Designing a minibinder against bacterial adenylylsulfate kinase

A tryptophan sits on a loop of bacterial adenylylsulfate kinase, with a phenylalanine two residues along. Beyond this aromatic pair, the site we are considering mixes charged side chains with nonpolar ones. Our binder has 74 residues, and each variant is compared with the reference, the best design up to that point. Every structure here is a prediction, and every effect on binding is computed from those models rather than measured.

Target sequence: MKIILIMGLPGSGKTTLANEIAPLLNAKRLNADEVRKEANDWDFSKEGRTRQASRMADFAKKLKDDGNYVVADFVCPTPEARNLFPADYIVWVNTIKEGRFDDTNKMFVKPEKFDCQVTTQDAKHWAPIIIKEIK

Starting binder sequence: DEADIPPMTDSEFRAFSRRIYDEEAKESASPEESVQRLFFRLMEEAERNPRLRNFLRDYDDDFLYYFLEVILGV

Predicted complex (target, then binder):
């Protein structure tokens, strides 16, 4: 069983790709905002973001240890989340170059390590390729 | 379909966020409190403004909060 991280800019198609991949693995979906909501923790300070990153890591490990594939799709911009998330396979969705998200594009730091770079918004094309590498 | 309504541009979002931040700063004890109040006001405004909602689509909350800190210089 593996933890799959799908990361990329808002509007890159990362959620669409996650939606194609997760059923093919019978994976559990892990959503960062739902995790905050369930914890009822709205502290967005550096300390609060560190607690959230720890929660995300703990949930992902628990789901994997329970015998699940895990699919998480998020932007992953903060050092805390990047350092703590125990991804076994990283998909970088790099499908958009610019546009009305220029400030977001400038803030996004691409992953130094990734296992797959998705370059087109064609989730049905990419999902089988990624599944083949994961299984 | 509201999902097809064009989102705010980067310029519109920056100006909108700055205006709300400045309003909240009048009653806030710190810049940190002002950003927090801005964040929750954006969540409220997105419920009734599809242009804002569509701009924020696919942001997770932690990235959005960090983004606001950066564009506001706080």
């Amino acid at each position: 069983m593996k933890i799959i991280l799908i990361m990329g800019l808002p509007g890159s198609g990362k959620t669409t790709l996650a939606n194609e991949i997760a059923p093919l693995l019978n994976a559990k979906r892990l959503n960062a905002d739902e995790v905050r909501k369930e914890a009822n923790d709205w502290d967005f300070s550096k300390e609060g973001r560190t607690r959230q990153a720890s929660r995300m890591a703990d949930f992902a490990k628990k789901l994997k240890d329970d015998g699940n594939y895990v699919v998480a799709d998020f932007v992953c911009p903060t050092p805390e989340a990047r350092n703590l998330f125990p991804a076994d396979y990283i998909v970088w969705v790099n499908t958009i170059k610019e546009g009305r998200f220029d400030d977001t594009n400038k803030m996004f730091v691409k992953p130094e390590k990734f296992d797959c770079q998705v370059t087109t918004q064609d989730a049905k094309h990419w999902a089988p390729i990624i599944i083949k590498e994961i299984k | 379909d509201e999902a097809d309504i064009p989102p705010m541009t980067d310029s519109e979002f920056r100006a909108f966020s700055r205006r709300i931040y400045d309003e909240e700063a009048k009653e806030s004890a710190s810049p940190e409190e002002s950003v927090q109040r801005l964040f929750f006001r954006l969540m409220e405004e997105a419920e009734r403004n599809p242009r804002l909602r569509n701009f924020l689509r696919d942001y997770d909350d932690d990235f959005l909060y960090y983004f606001l800190e950066v564009i506001l210089g706080v």

The binder's second helix faces the aromatic pair, target W42 and F44. Its fourth helix runs from target D33 toward M107, and the loop leading into that helix passes target P10.

What does Y66M do to a fourth-helix tyrosine that rests against target P77 and M107? The variant scores above the start and becomes the reference. Methionine keeps both partners, so a flexible chain probably fits this nonpolar patch more comfortably than a rigid ring.

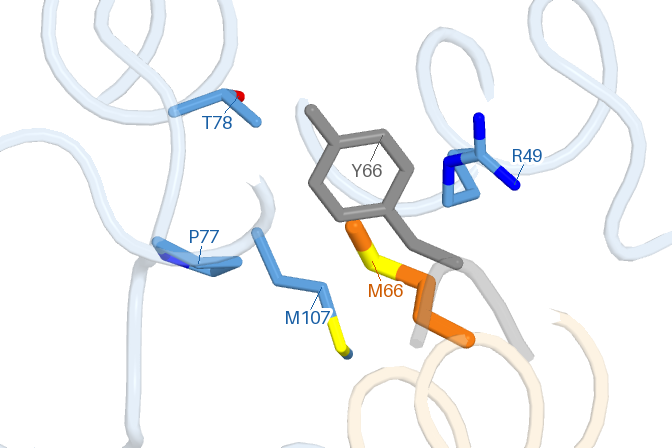
Y66M beside target R49, P77, T78 and M107, with the old side chain gray, the new one orange and target residues blue. In every panel, a dashed line is a polar contact in that particular model; the text goes by what most predictions agree on, which may be fewer bonds.

Binder Y59, in the loop, touches target P10, and binder F67, in the fourth helix, touches target T104. How does Y59E + F67D fare? It ranks far lower and is dropped. The binder can no longer be placed reliably. Trading two rings for acids may remove useful nonpolar surface, though neither edit can be blamed alone.

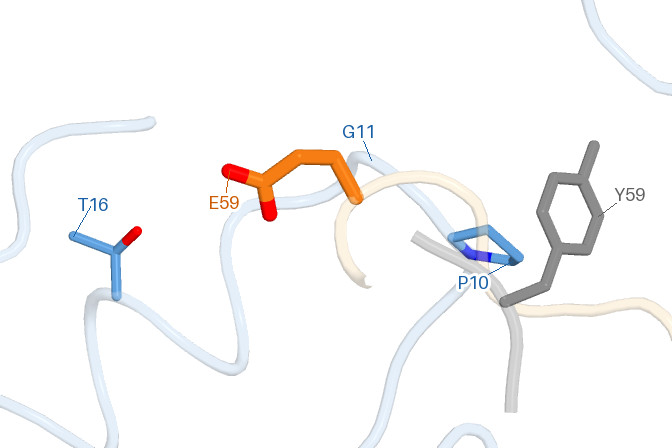
Y59E, overlaid on the earlier design's pose, near target P10, G11 and T16.

What about F39S, at a second-helix phenylalanine that meets target W42 and F44? This variant scores far below the reference, and its position on the target is uncertain. Serine is presumably too small and polar to replace a ring nestled against two others, so F39 stays.

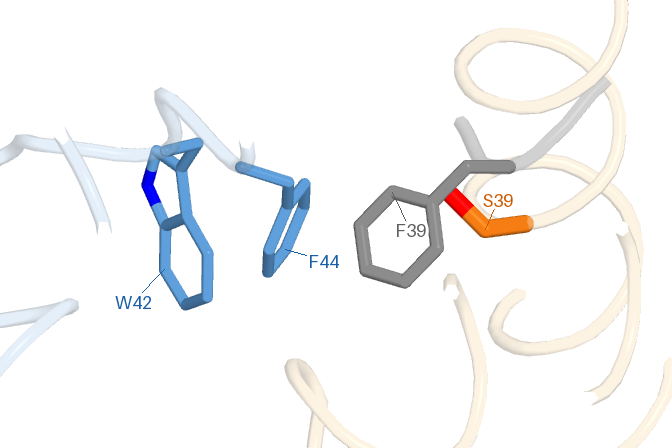
F39S with target W42 and F44.

In the fourth helix, D62 forms a salt bridge with target R36, and both it and binder Y65 lean on target F44. Does D62W + Y65L suit these neighbours? It is expected to hurt binding greatly and is set aside. There is no dependable model of the complex to inspect. Losing the charge pair is a plausible cause, but the added bulk or the missing tyrosine could also matter.

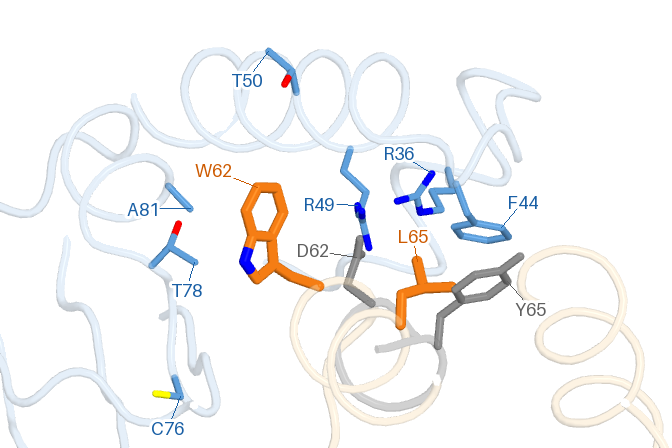
D62W + Y65L among target residues including R36, F44 and R49.

Binder Q36, in the second helix, only grazes target W42. What follows from Q36H? The variant ranks higher and takes over as the reference. Histidine makes a hydrogen bond to the backbone of target W42, which likely helps secure the helix against the aromatic loop.

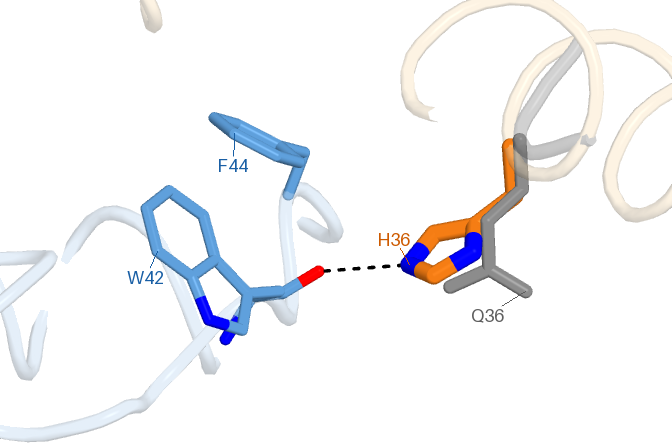
Q36H next to target W42 and F44.

Consider D62S + I71R, both in the fourth helix. D62 engages target R36 and F44, while I71 just brushes target D103; where does this variant land? It lands far below the reference and is discarded, with no trustworthy binding arrangement. Any attraction between the new arginine and target D103 is apparently insufficient, and removal of the aspartate is again a suspect.

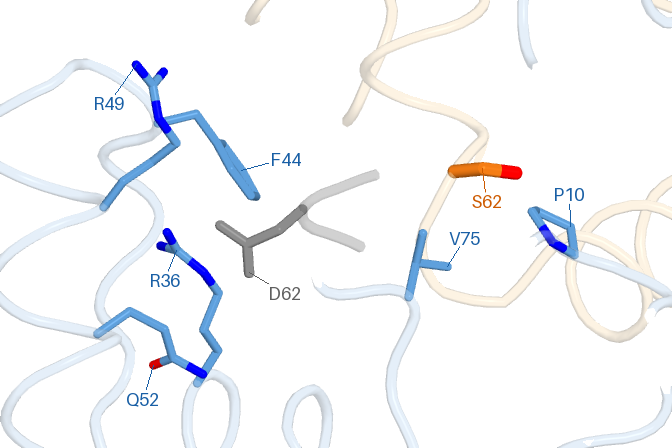
D62S, overlaid on the earlier design's pose, with target residues including R36, F44 and R49.

Binder D61 opens the fourth helix, touching target D33 and F44. It has a backbone hydrogen bond with D33, and the two negative charges lie close together. What happens when D61K reverses one? The edit is predicted to diminish binding and is not kept. Lysine retains those contacts and forms a salt bridge with target D33, but binder H36 and F39 both lose their hold on target W42. Those losses may outweigh the new charge pair.

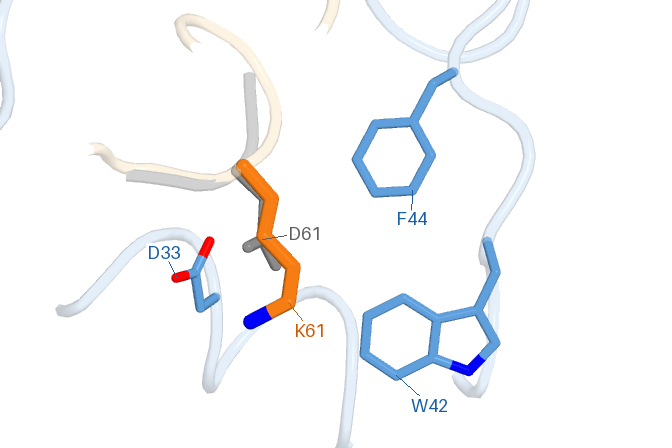
D61K with target D33, W42 and F44.

How does M66L compare, given that the methionine lies against target P77 and M107? It ranks about level, and methionine stays. Leucine only skims target R49 and M107, which suggests that this position tolerates some loosening.

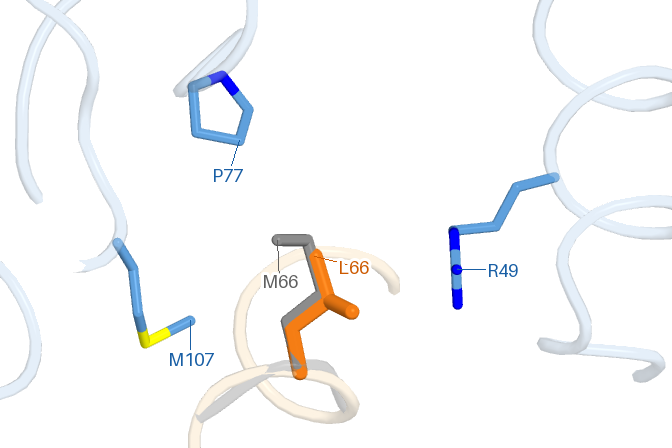
M66L near target R49, P77 and M107.

Back in the binder's loop, Y59 touches target P10, while D60 sits near the like charge of target D33 and hydrogen-bonds to the backbone of target V75. What should we expect of Y59L + D60N? It underperforms in silico and is left behind. Leucine reaches target P10 and F101, but asparagine touches V75 without the hydrogen bond, and binder F63 and M66 lose target P77. These losses may explain the result, though the two edits cannot be separated.

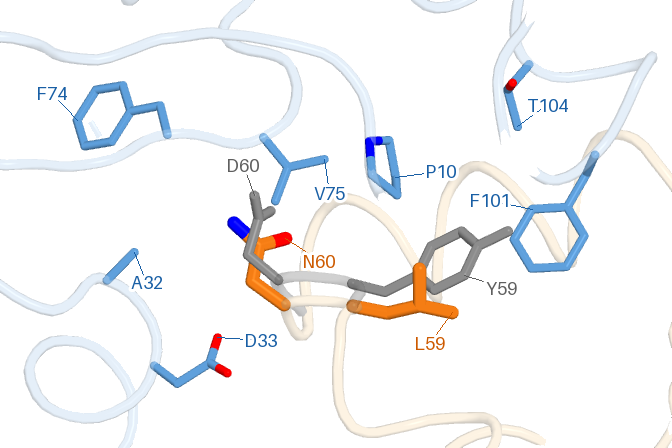
Y59L + D60N among target residues including P10, D33, V75 and F101.

F67Y adds a hydroxyl to the ring that lies on target T104 and M107. Does that matter? The score is essentially unchanged, so the reference stands. Tyrosine keeps M107 and gives up T104, implying that this particular contact is dispensable.

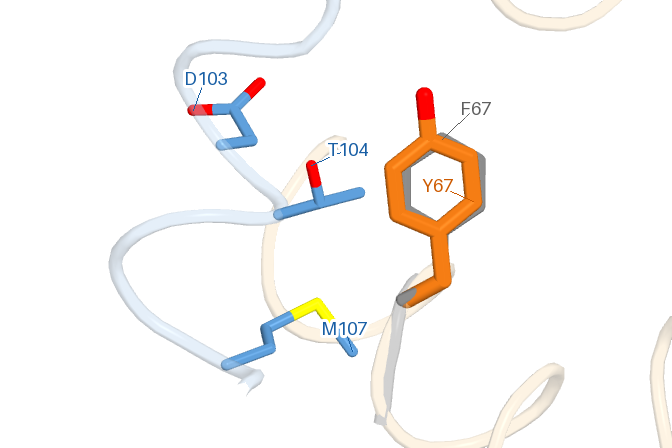
F67Y with target D103, T104 and M107.

What does D62P do alone, replacing the aspartate that pairs with target R36 and touches F44? It is predicted to diminish binding sharply and is rejected. No reliable placement emerges. Proline removes the charge and also constrains the backbone, so either could contribute, but every variant lacking D62 has ranked far lower.

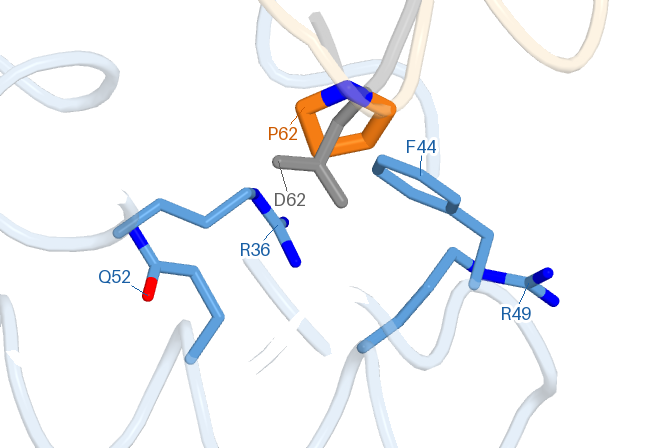
D62P beside target R36, F44, R49 and Q52.

Binder Y21, in the first helix, has no consistent contact with the target. What comes of Y21F? It scores on a par with the reference and is not adopted. Phenylalanine likewise finds no regular partner, so the hydroxyl seems unimportant to the interface.

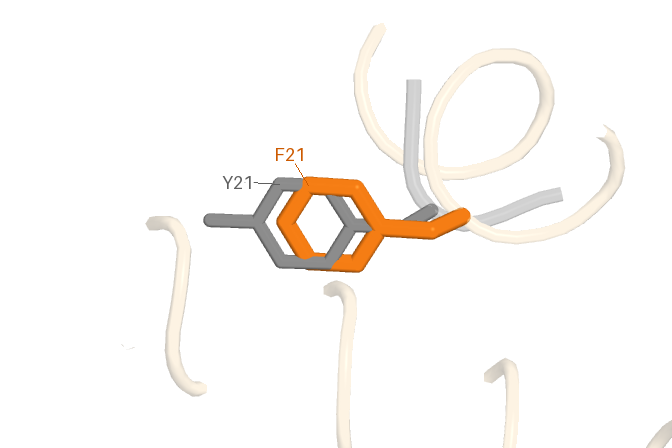
Y21F, with no target residue close enough to draw.

E27, in the same helix, also lacks a lasting target contact. Does the charge reversal E27R register? The ranking hardly moves, and E27 stays. Arginine makes no stable contact either, and a new touch between binder I71 and target D103 brings no evident benefit.

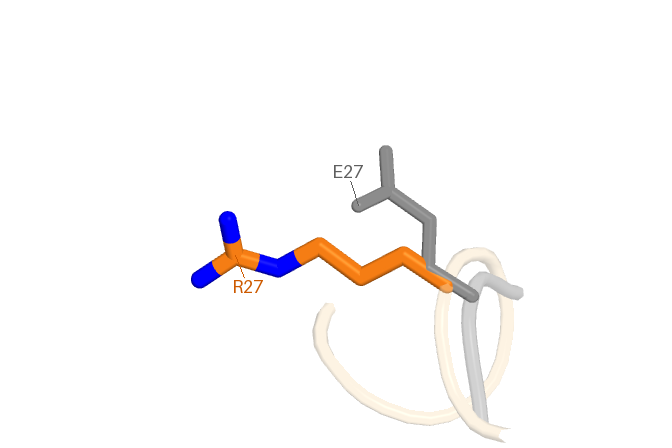
E27R, with no target residue within drawing distance.

Now take D61F + F67R. The aspartate adjoins target D33 and F44, and the phenylalanine covers target T104 and M107; how does the pair of edits do? It outperforms the reference in silico, and both edits are carried forward. F61 keeps the backbone hydrogen bond and spreads across target D33, K37, W42 and F44. R67 retains the old ring's partners and adds a salt bridge to target D103, while binder D60 gains target F74. Relief of charge repulsion, broader aromatic contact and the new bridge could each contribute.

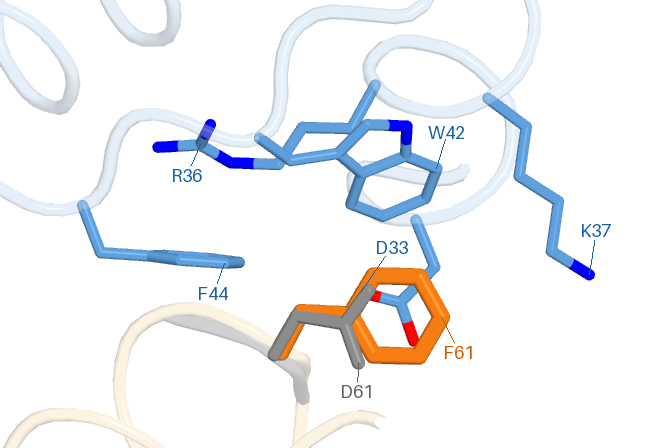
D61F with target D33, R36, K37, W42 and F44.

With binder F61 lying across target D33, K37, W42 and F44, what does F61L do? It ranks lower, so phenylalanine remains. Leucine holds D33 and F44 but misses K37 and W42, and binder H36 and F39 lose W42 too, as they do with lysine here. Being nonpolar seems insufficient: the broad ring may support the whole cluster around the target's tryptophan.

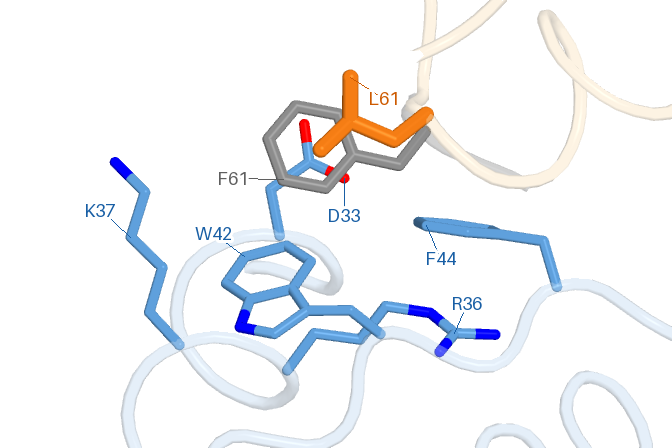
F61L with target D33, R36, K37, W42 and F44.

Binder M66 now meets target R49, P77 and M107. How does M66Q, similar in length but polar, fare? It is expected to make little difference and is not retained. Glutamine keeps only R49, while binder D58 gains hydrogen bonds to the backbone of target S12 and G13 and a salt bridge with target K14. These gains may offset the lost nonpolar contact.

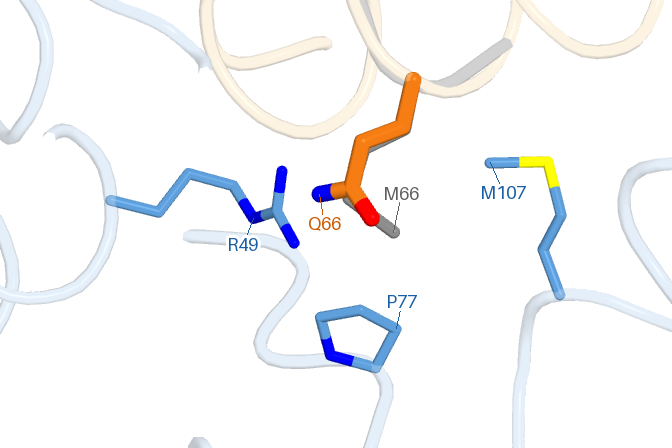
M66Q near target R49, P77 and M107.

What of D1S + R67L? The binder's terminal D1 has no regular partner, whereas R67 bridges to target D103 and lies along T104 and M107. The variant ranks about the same, leaving the reference in place. S1 remains unengaged, and L67 touches target F101 and T104. Elsewhere the binder gains contact with target R100, F101 and D103 and loses some with K14, F74 and V75. The R67 salt bridge thus appears optional, which points to F61 as the likelier source of the earlier gain.

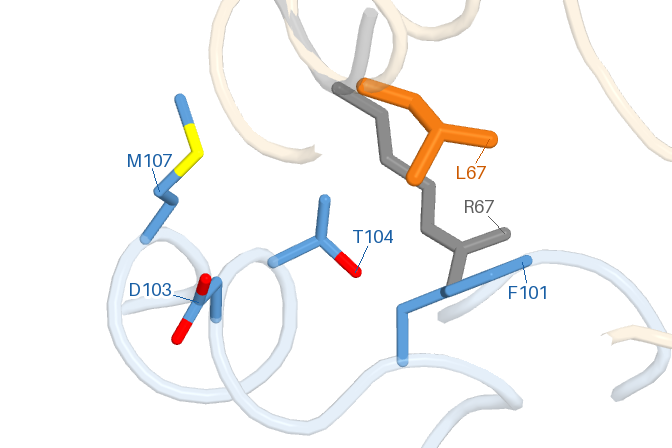
R67L beside target F101, D103, T104 and M107.

How does M66N do in place of the methionine spanning target R49, P77 and M107? It scores far below the reference and is dropped. Asparagine reaches only M107. Binder R14 loses its salt bridge to target D103 and binder H36 its hydrogen bond to target W42, despite gains that include a bridge from binder D60 to target K14. Since leucine and glutamine are tolerated, the trouble may lie in being both short and polar, though the contacts do not fully explain so large a fall.

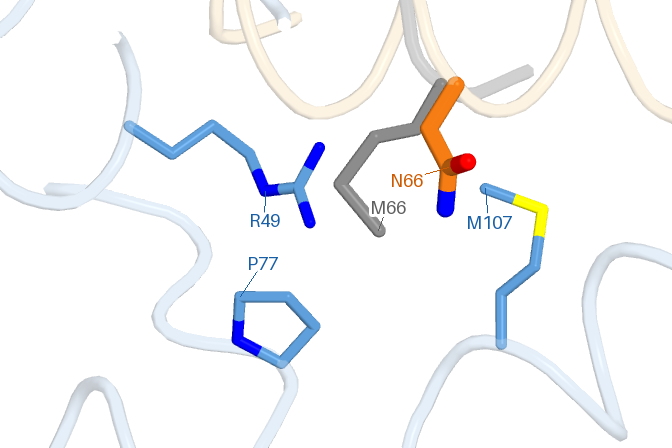
M66N near target R49, P77 and M107.

The best design overall is Q36H + D61F + Y66M + F67R, which ranks far above the start and has a confidently predicted interface.

Final binder sequence: DEADIPPMTDSEFRAFSRRIYDEEAKESASPEESVHRLFFRLMEEAERNPRLRNFLRDYDFDFLYMRLEVILGV

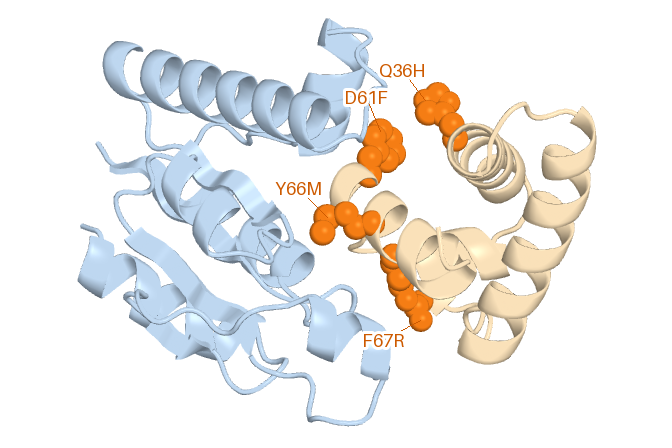
The whole final complex, with the target pale blue, the binder pale orange and side chains that differ from the start as orange spheres.

So what does this target want from a binder? Around target W42 and F44, the predictions favor rings: phenylalanines at binder positions 39 and 61, and a histidine at 36 that bonds to the target backbone. They also favor aspartate at binder 62, opposite target R36. Binder F40 and Y65 add to the aromatic cluster, Y59 and D60 hold the loop against target P10 and V75, and binder F63 covers a broad, mostly nonpolar patch, although none of these is tested alone.

At binder 66, methionine is preferred to tyrosine, with leucine and glutamine comparable to methionine. Position 67 appears to accept aromatic, aliphatic or long positive side chains. The models argue against serine at 39, asparagine at 66, lysine or leucine at 61, and replacing D62. An acid at 67, near target D103, is suspect too, though it is seen only alongside another edit. A new salt bridge does not ensure a higher rank, and the favored designs keep their contacts with target W42 intact.